# Editing a nanobody against a Bacillaceae GGDEF domain-containing protein

Target sequence: MKIYDEGIFLSHLELEIAKSKRFGYPFSLLVIKAVNPQSHTIALLNSILTANYRSTDLLAQLDNNTYVVLLNGTDEENAQKYLSRLIRKAVSENEIPIVAAITGFEEEDTKNKIMERLMEKMK

Starting nanobody sequence: QVQLQESGGGLVQAGGSLRLSCAVSGIISSINVMYWYRQAPGKQRELVAIIFSSGFTDYADSAKGRFTISRDNTKNTVYLQMDNLKPEDTAVYYCNAPTPEGQYWGQGTQVTVSS

This is the structural model for those sequences.
């Protein structure tokens, strides 16, 4: 199971935006940040994320404690259900405190616009 | 920084209700999610409810259908309405606010449910 870097993620996101505009299917972005993590906490979060990773999704790490997921074929409502499952595993079962945000794809999005919208929700 | 203070705990008969409050003070603009946890004697602390600034909520299976988390942004307060209380709900209840820079906890409020 692979966690990509930011550059690869952004390249895939640009392609996904083009595909979604052409073919009209939804996707959502999810960002997760572990709060004040220790190294064992990061390893556990990696395990939780990769265990819940669907083959059509893209998982990337933006920095030491921040992850982004592209949820292919998933509107914002269903992305919230996915996030709820992750929260239960990270926070409830493993005591990993996280902050998270979601945005769905919008027709006028560019790569920069959707990423900026996502990251502003983390502020 | 951020300070959290719980209130509203107490002794209640089984089947009764309580409303817990978590008053938030300080720099609250960086708080996008709030949690309620509980810890019974000799047990691990467990998540009870989650509320995001977006209004999204979620609950532990033990709380679903009986507890409601809500927030009042004008009062900077998060609530946990607990209905149909059971003796197994007896615990110290804590609110928690993780932020990108750190996490904050309240001191806890005791809830005791008698049979």
């Amino acid at each position: 199971m692979k966690i990509y870097d930011e550059g690869i993620f952004l390249s895939h996101l640009e392609l996904e935006i083009a595909k979604s505009k052409r073919f009209g299917y939804p996707f959502s972005l999810l960002v997760i940040k572990a709060v004040n993590p220790q190294s064992h906490t990061i390893a556990l979060l990696n395990s939780i994320l990769t265990a819940n990773y669907r083959s059509t999704d893209l998982l990337a790490q933006l920095d030491n404690n921040t992850y982004v997921v592209l949820l292919n074929g998933t509107d914002e409502e269903n992305a919230q259900k996915y996030l709820s499952r992750l929260i239960r595993k990270a926070v409830s079962e493993n005591e990993i405190p996280i902050v998270a945000a979601i945005t769905g794809f919008e027709e006028e999005d560019t790569k920069n616009k959707i990423m900026e919208r996502l990251m502003e929700k983390m502020k | 920084q951020v300070q959290l203070q719980e209130s509203g705990g107490g002794l209640v008969q089984a089947g009764g209700s309580l409303r817990l409050s978590c008053a938030v003070s300080g720099i609250i603009s960086s708080i996008n999610v709030m949690y309620w946890y509980r810890q019974a004697p000799g047990k691990q602390r467990e998540l009870v409810a989650i509320i995001f600034s977006s209004g999204f909520t979620d609950y532990a299976d033990s709380a679903k259908g009986r507890f409601t988390i809500s927030r009042d942004n004008t009062k900077n307060t998060v609530y946990l309405q607990m209905d149909n209380l059971k003796p197994e709900d007896t615990a110290v209840y804590y609110c928690n606010a993780p932020t990108p820079e750190g996490q904050y906890w309240g001191q806890g409020t005791q809830v005791t449910v008698s049979s």

The site on this GGDEF domain-containing protein combined a helix, bearing Q80, L83, S84, I87 and V91, with a neighbouring loop and strand around P97, I98 and V99. The binder's CDR2 and framework covered the helix, while CDR1 and CDR3 reached the strand. Residues are numbered sequentially along each chain, without an antibody numbering scheme. All structures and binding effects came from computation, not experiment.

## The strand and the helix

The first mutant combined N32→R, F56→V and P98→W, and its predicted effect was negative. Binder F56 had rested on target Q80 and S84, and binder P98 on target V99, which binder N32 also grazed. The mutant could not be placed reliably, so crowding by the larger arginine and tryptophan was only a possible explanation.

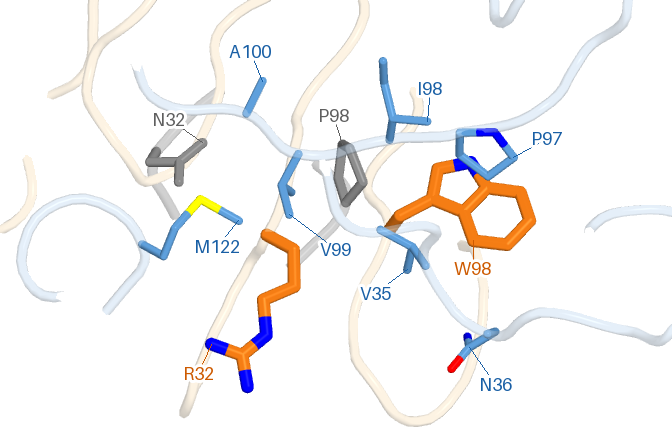
Binder edits P98→W and N32→R near target V35, V99 and M122, with old side chains gray, new ones orange and target residues blue. Only one of the repeated predictions is pictured each time, with dashes for its possible hydrogen bonds; a bond that most other predictions lack is treated as absent in the text.

P100→V left predicted binding essentially unchanged. Proline had lain against target V99, whereas valine met target M122, perhaps an even trade of nonpolar contacts. The starting design remained the incumbent, the best so far.

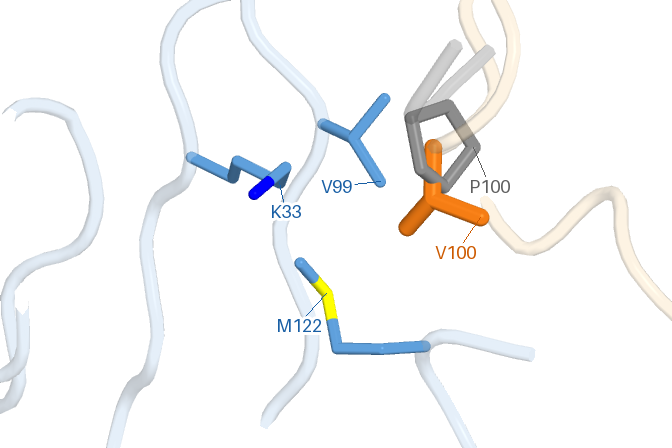
Binder edit P100→V beside target K33, V99 and M122.

G102→Y was expected neither to help nor to hurt, and was dropped. Glycine had skimmed target V35 and N36, and the much larger tyrosine still only brushed V35.

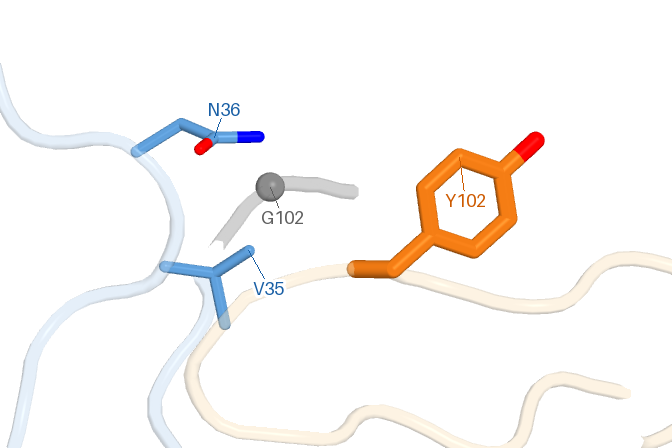
Binder edit G102→Y beside target V35 and N36.

Y59→F, in CDR2, was also predicted to be neutral and was not kept. A hydrogen bond from this residue's backbone to target R88 faded to a marginal contact, suggesting that it had contributed little.

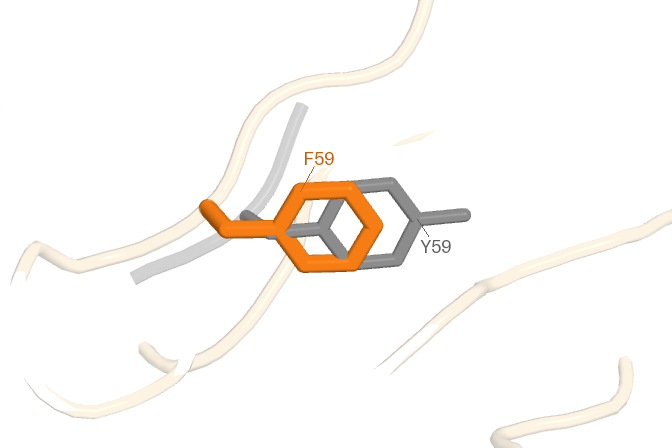
Binder edit Y59→F, with no target residue near enough to draw.

T99→D was predicted to boost binding, and this mutant became the incumbent. Both side chains only grazed target V35 and V99, while binder Y37 lost its contact with target V91. The contacts did not explain the gain.

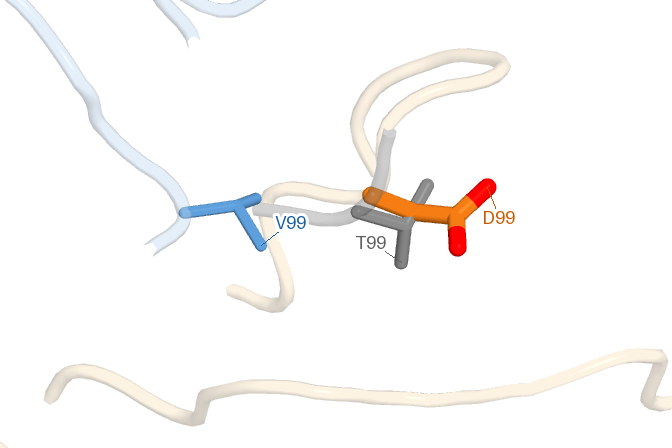
Binder edit T99→D beside target V99.

## CDR2 and CDR3

With S53→R, P98→L and Q103→E, predicted binding improved, and all three were carried forward. Serine had scarcely reached target K121 and K123; the longer arginine lay against K123 and hydrogen-bonded to its backbone. Leucine extended proline's contact with target V35 across P97, I98 and V99, a nonpolar patch suited to its branched side chain. Glutamate kept target P97 but released V35. Elsewhere, binder S30 and N32 lost contacts with target K123 and K121, respectively. No single edit could take the credit.

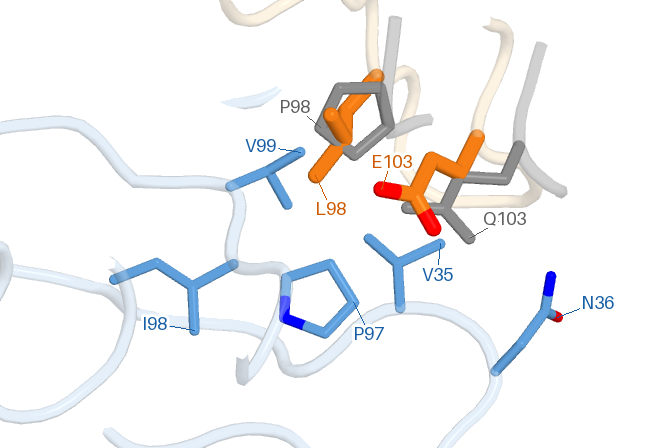
Binder edits P98→L and Q103→E near target V35, P97, I98 and V99.

F52→L, D58→N and G102→S were together expected to hurt, so the incumbent stayed. Binder F52 had covered target L83, I87 and A100, whereas leucine only brushed L83 and A100. Asparagine preserved the hydrogen bond to target S84, and serine remained as peripheral as glycine. Losing the aromatic ring was a plausible cause, despite new helix contacts from binder L47 and F56.

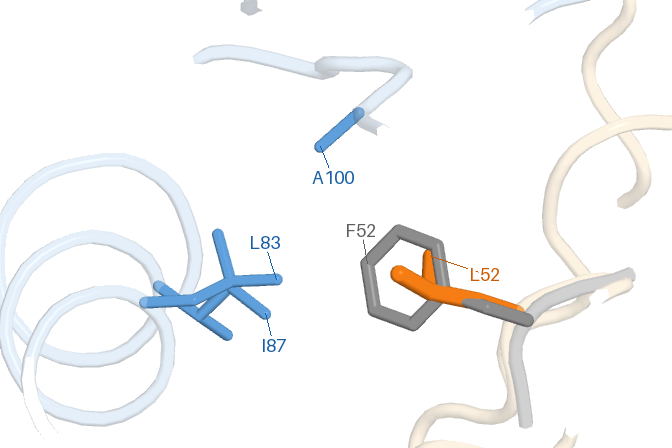
Binder edit F52→L beside target L83, I87 and A100.

For D99→T with G102→Y, the predicted effect was positive, giving a new incumbent. Binder position 99 still grazed target V35 and V99, position 102 still grazed target V35 and N36, and binder L47 left target S92. None of this explained the gain. Since one edit reversed an earlier improvement and the other had been neutral alone, their effects seemed to depend on the surrounding sequence.

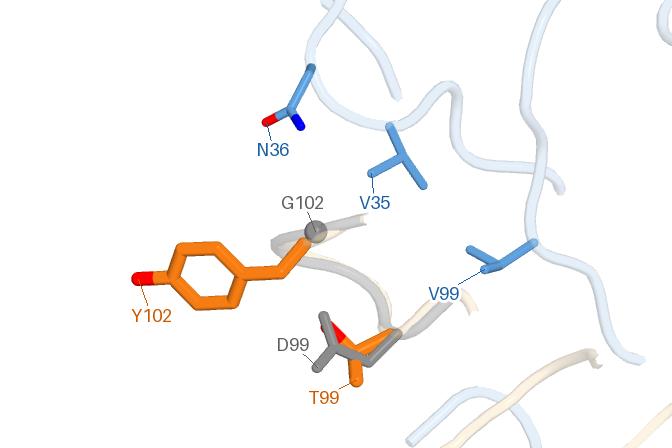
Binder edits D99→T and G102→Y near target V35, N36 and V99.

## CDR1 against the strand

I28→T, N32→A and E101→T reduced predicted binding and were set aside. Alanine retained contact with target V99, but its methyl group could not replace asparagine's hydrogen bonds to the backbone of target A100 and M122. Binder position 28 had no lasting contact either way, and position 101 stayed at the margin. Binder L47 gained contact with target V91, and binder P100 with target K33.

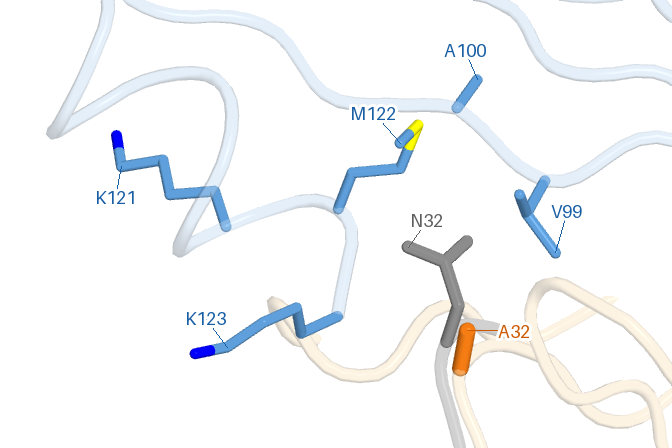
Binder edit N32→A near target V99, A100 and M122.

I28→T and N32→A, now with Y35→V, were predicted to boost binding, and all three entered the incumbent. The same asparagine bonds vanished, and binder L47 and P100 made the same gains. Binder Y35 had leaned on target V91 and hydrogen-bonded to the backbone of target I98, while valine made no persistent contact. Binder F52, R53 and L98 also lost some packing, so the contacts left the improvement unexplained. Comparison with the previous mutant pointed to shrinking binder position 35, retaining E101, or both.

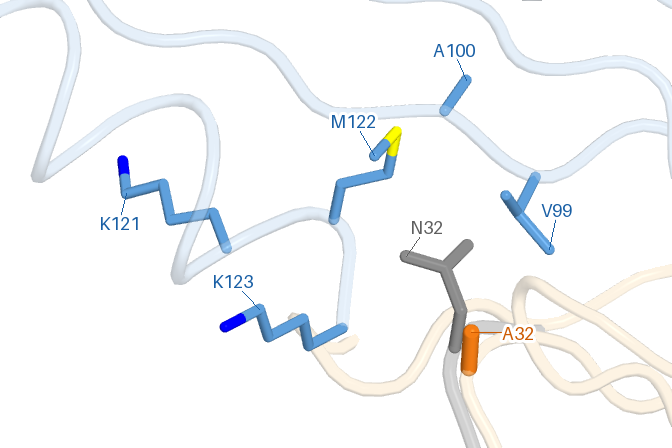
Binder edit N32→A with target V99, A100 and K121 to K123.

## Around the target's C-terminus and helix

R53→L, T99→K and P100→S had a strongly negative predicted effect and were discarded. Arginine had hydrogen-bonded to the backbone of target E120 and K123; leucine, lacking side-chain donors, found no regular partner. Lysine bonded to that K123 backbone instead, and serine lost proline's contact with target K33. The binder also shifted, with its A32 and V33 leaving target V99, so the damage may have been distributed.

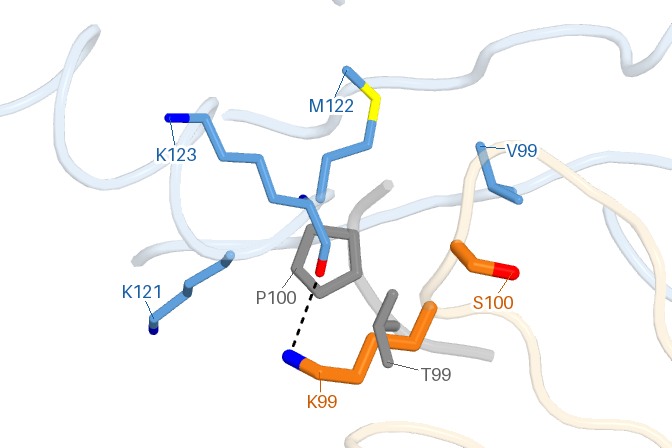
Binder edits P100→S and T99→K near target V99, M122 and K123, with the old binder laid onto the new pose.

A32→F, D58→K and T99→A were expected to hurt greatly, and the incumbent stood. Binder A32 had sat against target V99, binder D58 had hydrogen-bonded to target S84, and binder T99 had been peripheral. No dependable arrangement emerged, leaving added bulk and charge reversal as conjectures.

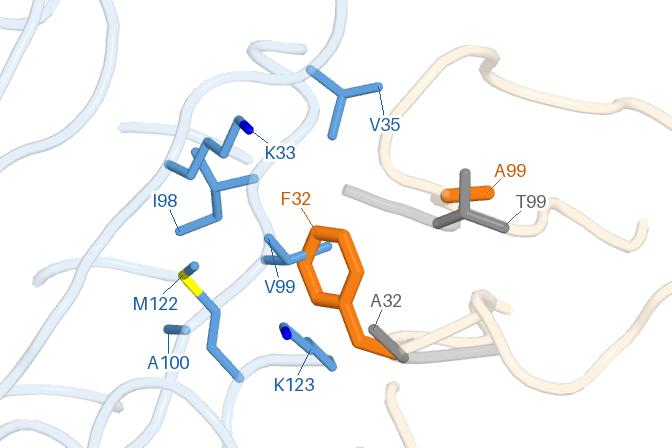
Binder edits A32→F and T99→A, laid onto the earlier design's pose, near target V35, V99 and A100.

Predicted binding fell sharply with S30→Y, R53→H and Y102→D, which were not kept. Binder S30 and Y102 had only brushed target K123 and V35, respectively. Histidine may have been too short to reproduce arginine's backbone bonds, but the modelled placement was too uncertain to tell.

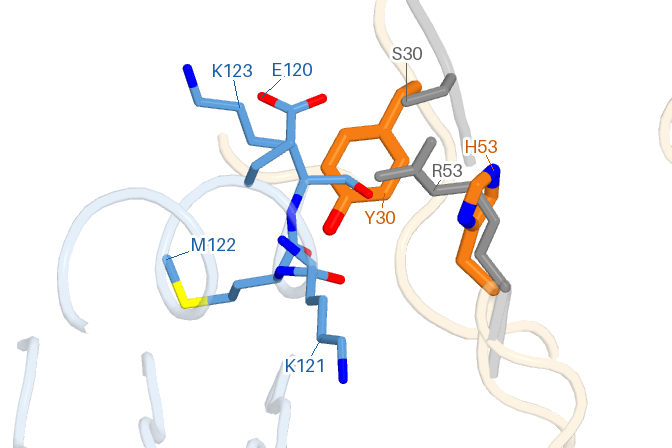
Binder edits S30→Y and R53→H, laid onto the earlier design's pose, beside target E120 to K123.

F52→M, D58→H and Y102→F were predicted to diminish binding greatly and were dropped. Methionine kept target A100 but lost I87. Histidine touched target S84 and I87 without aspartate's hydrogen bond, and binder position 102 remained marginal. New helix contacts from binder I50 and F56 apparently could not compensate.

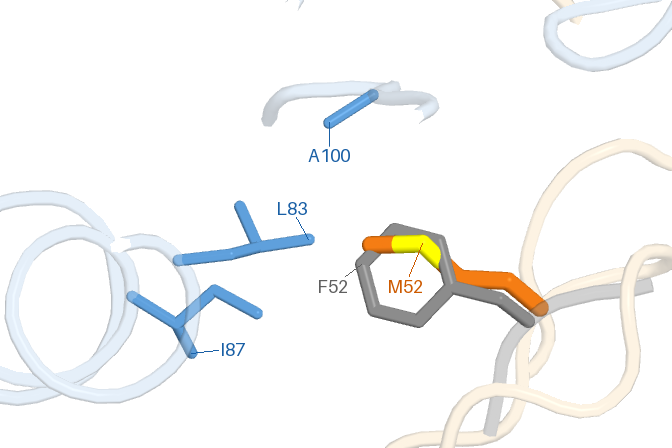
Binder edit F52→M beside target L83, I87 and A100.

A32→N, R53→S and E103→D greatly reduced predicted binding, leaving the incumbent in place. Asparagine regained a bond to the backbone of target M122, but serine lost those to target E120 and K123, and the shorter aspartate slipped off target P97. Lost reach was a plausible cause.

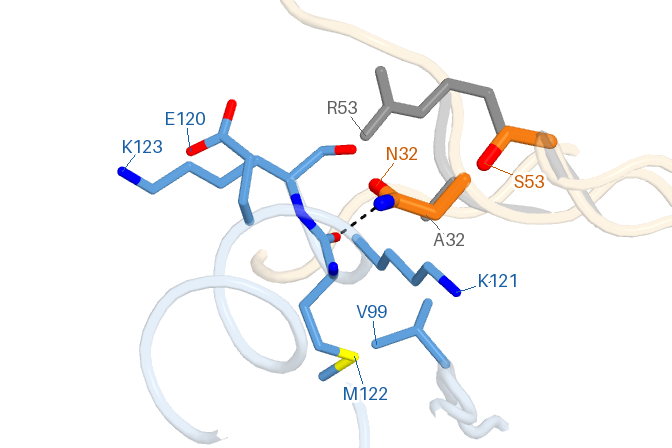
Binder edits A32→N and R53→S near target V99 and E120 to K123.

A32→N, E101→R and E103→P left predicted binding about unchanged and were not adopted. Asparagine traded contact with target V99 for bonds to the backbone of target A100 and K121. Arginine stayed peripheral, while proline kept target P97 and added V35. The binder shifted and its R45 lost a salt bridge to target E95, so gains and losses may have balanced.

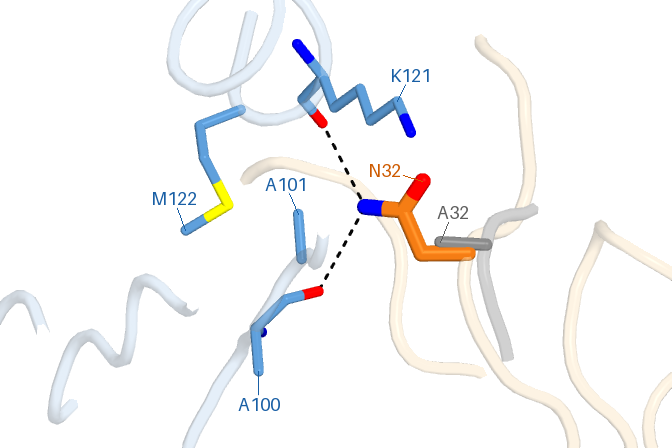
Binder edit A32→N near target A100, K121 and M122, with the old binder laid onto the new pose.

## The whole interface

The best design carried I28→T, N32→A, Y35→V, S53→R, P98→L, G102→Y and Q103→E. Its predicted binding was greatly improved over the start, and its interface was modelled with confidence.

Its sequence: QVQLQESGGGLVQAGGSLRLSCAVSGITSSIAVMVWYRQAPGKQRELVAIIFRSGFTDYADSAKGRFTISRDNTKNTVYLQMDNLKPEDTAVYYCNALTPEYEYWGQGTQVTVSS

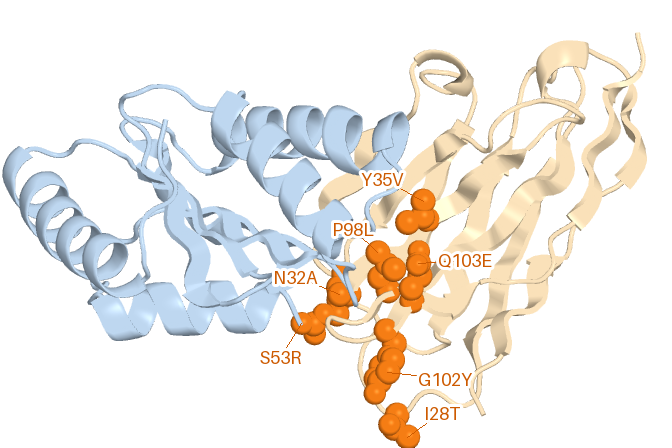
The whole final complex, with the target pale blue, the binder pale orange and side chains differing from the start as orange spheres.

Along the target helix, the predictions favored nonpolar cover from binder L47, I50, F52 and F56, with binder D58 hydrogen-bonding to target S84. At the target's C-terminus they favored a long hydrogen-bond donor, binder R53: every mutant that replaced it fared far worse, though always alongside other edits. Binder A32 and V33 met target V99, binder L98 and E103 met target P97, and binder R45 paired with target E95.

The predictions tolerated alanine or asparagine at binder position 32, and valine at 35. They disfavored combinations that put a bulky residue at 32, removed the ring at 52, shortened R53 or replaced D58, although none of those changes was tested alone.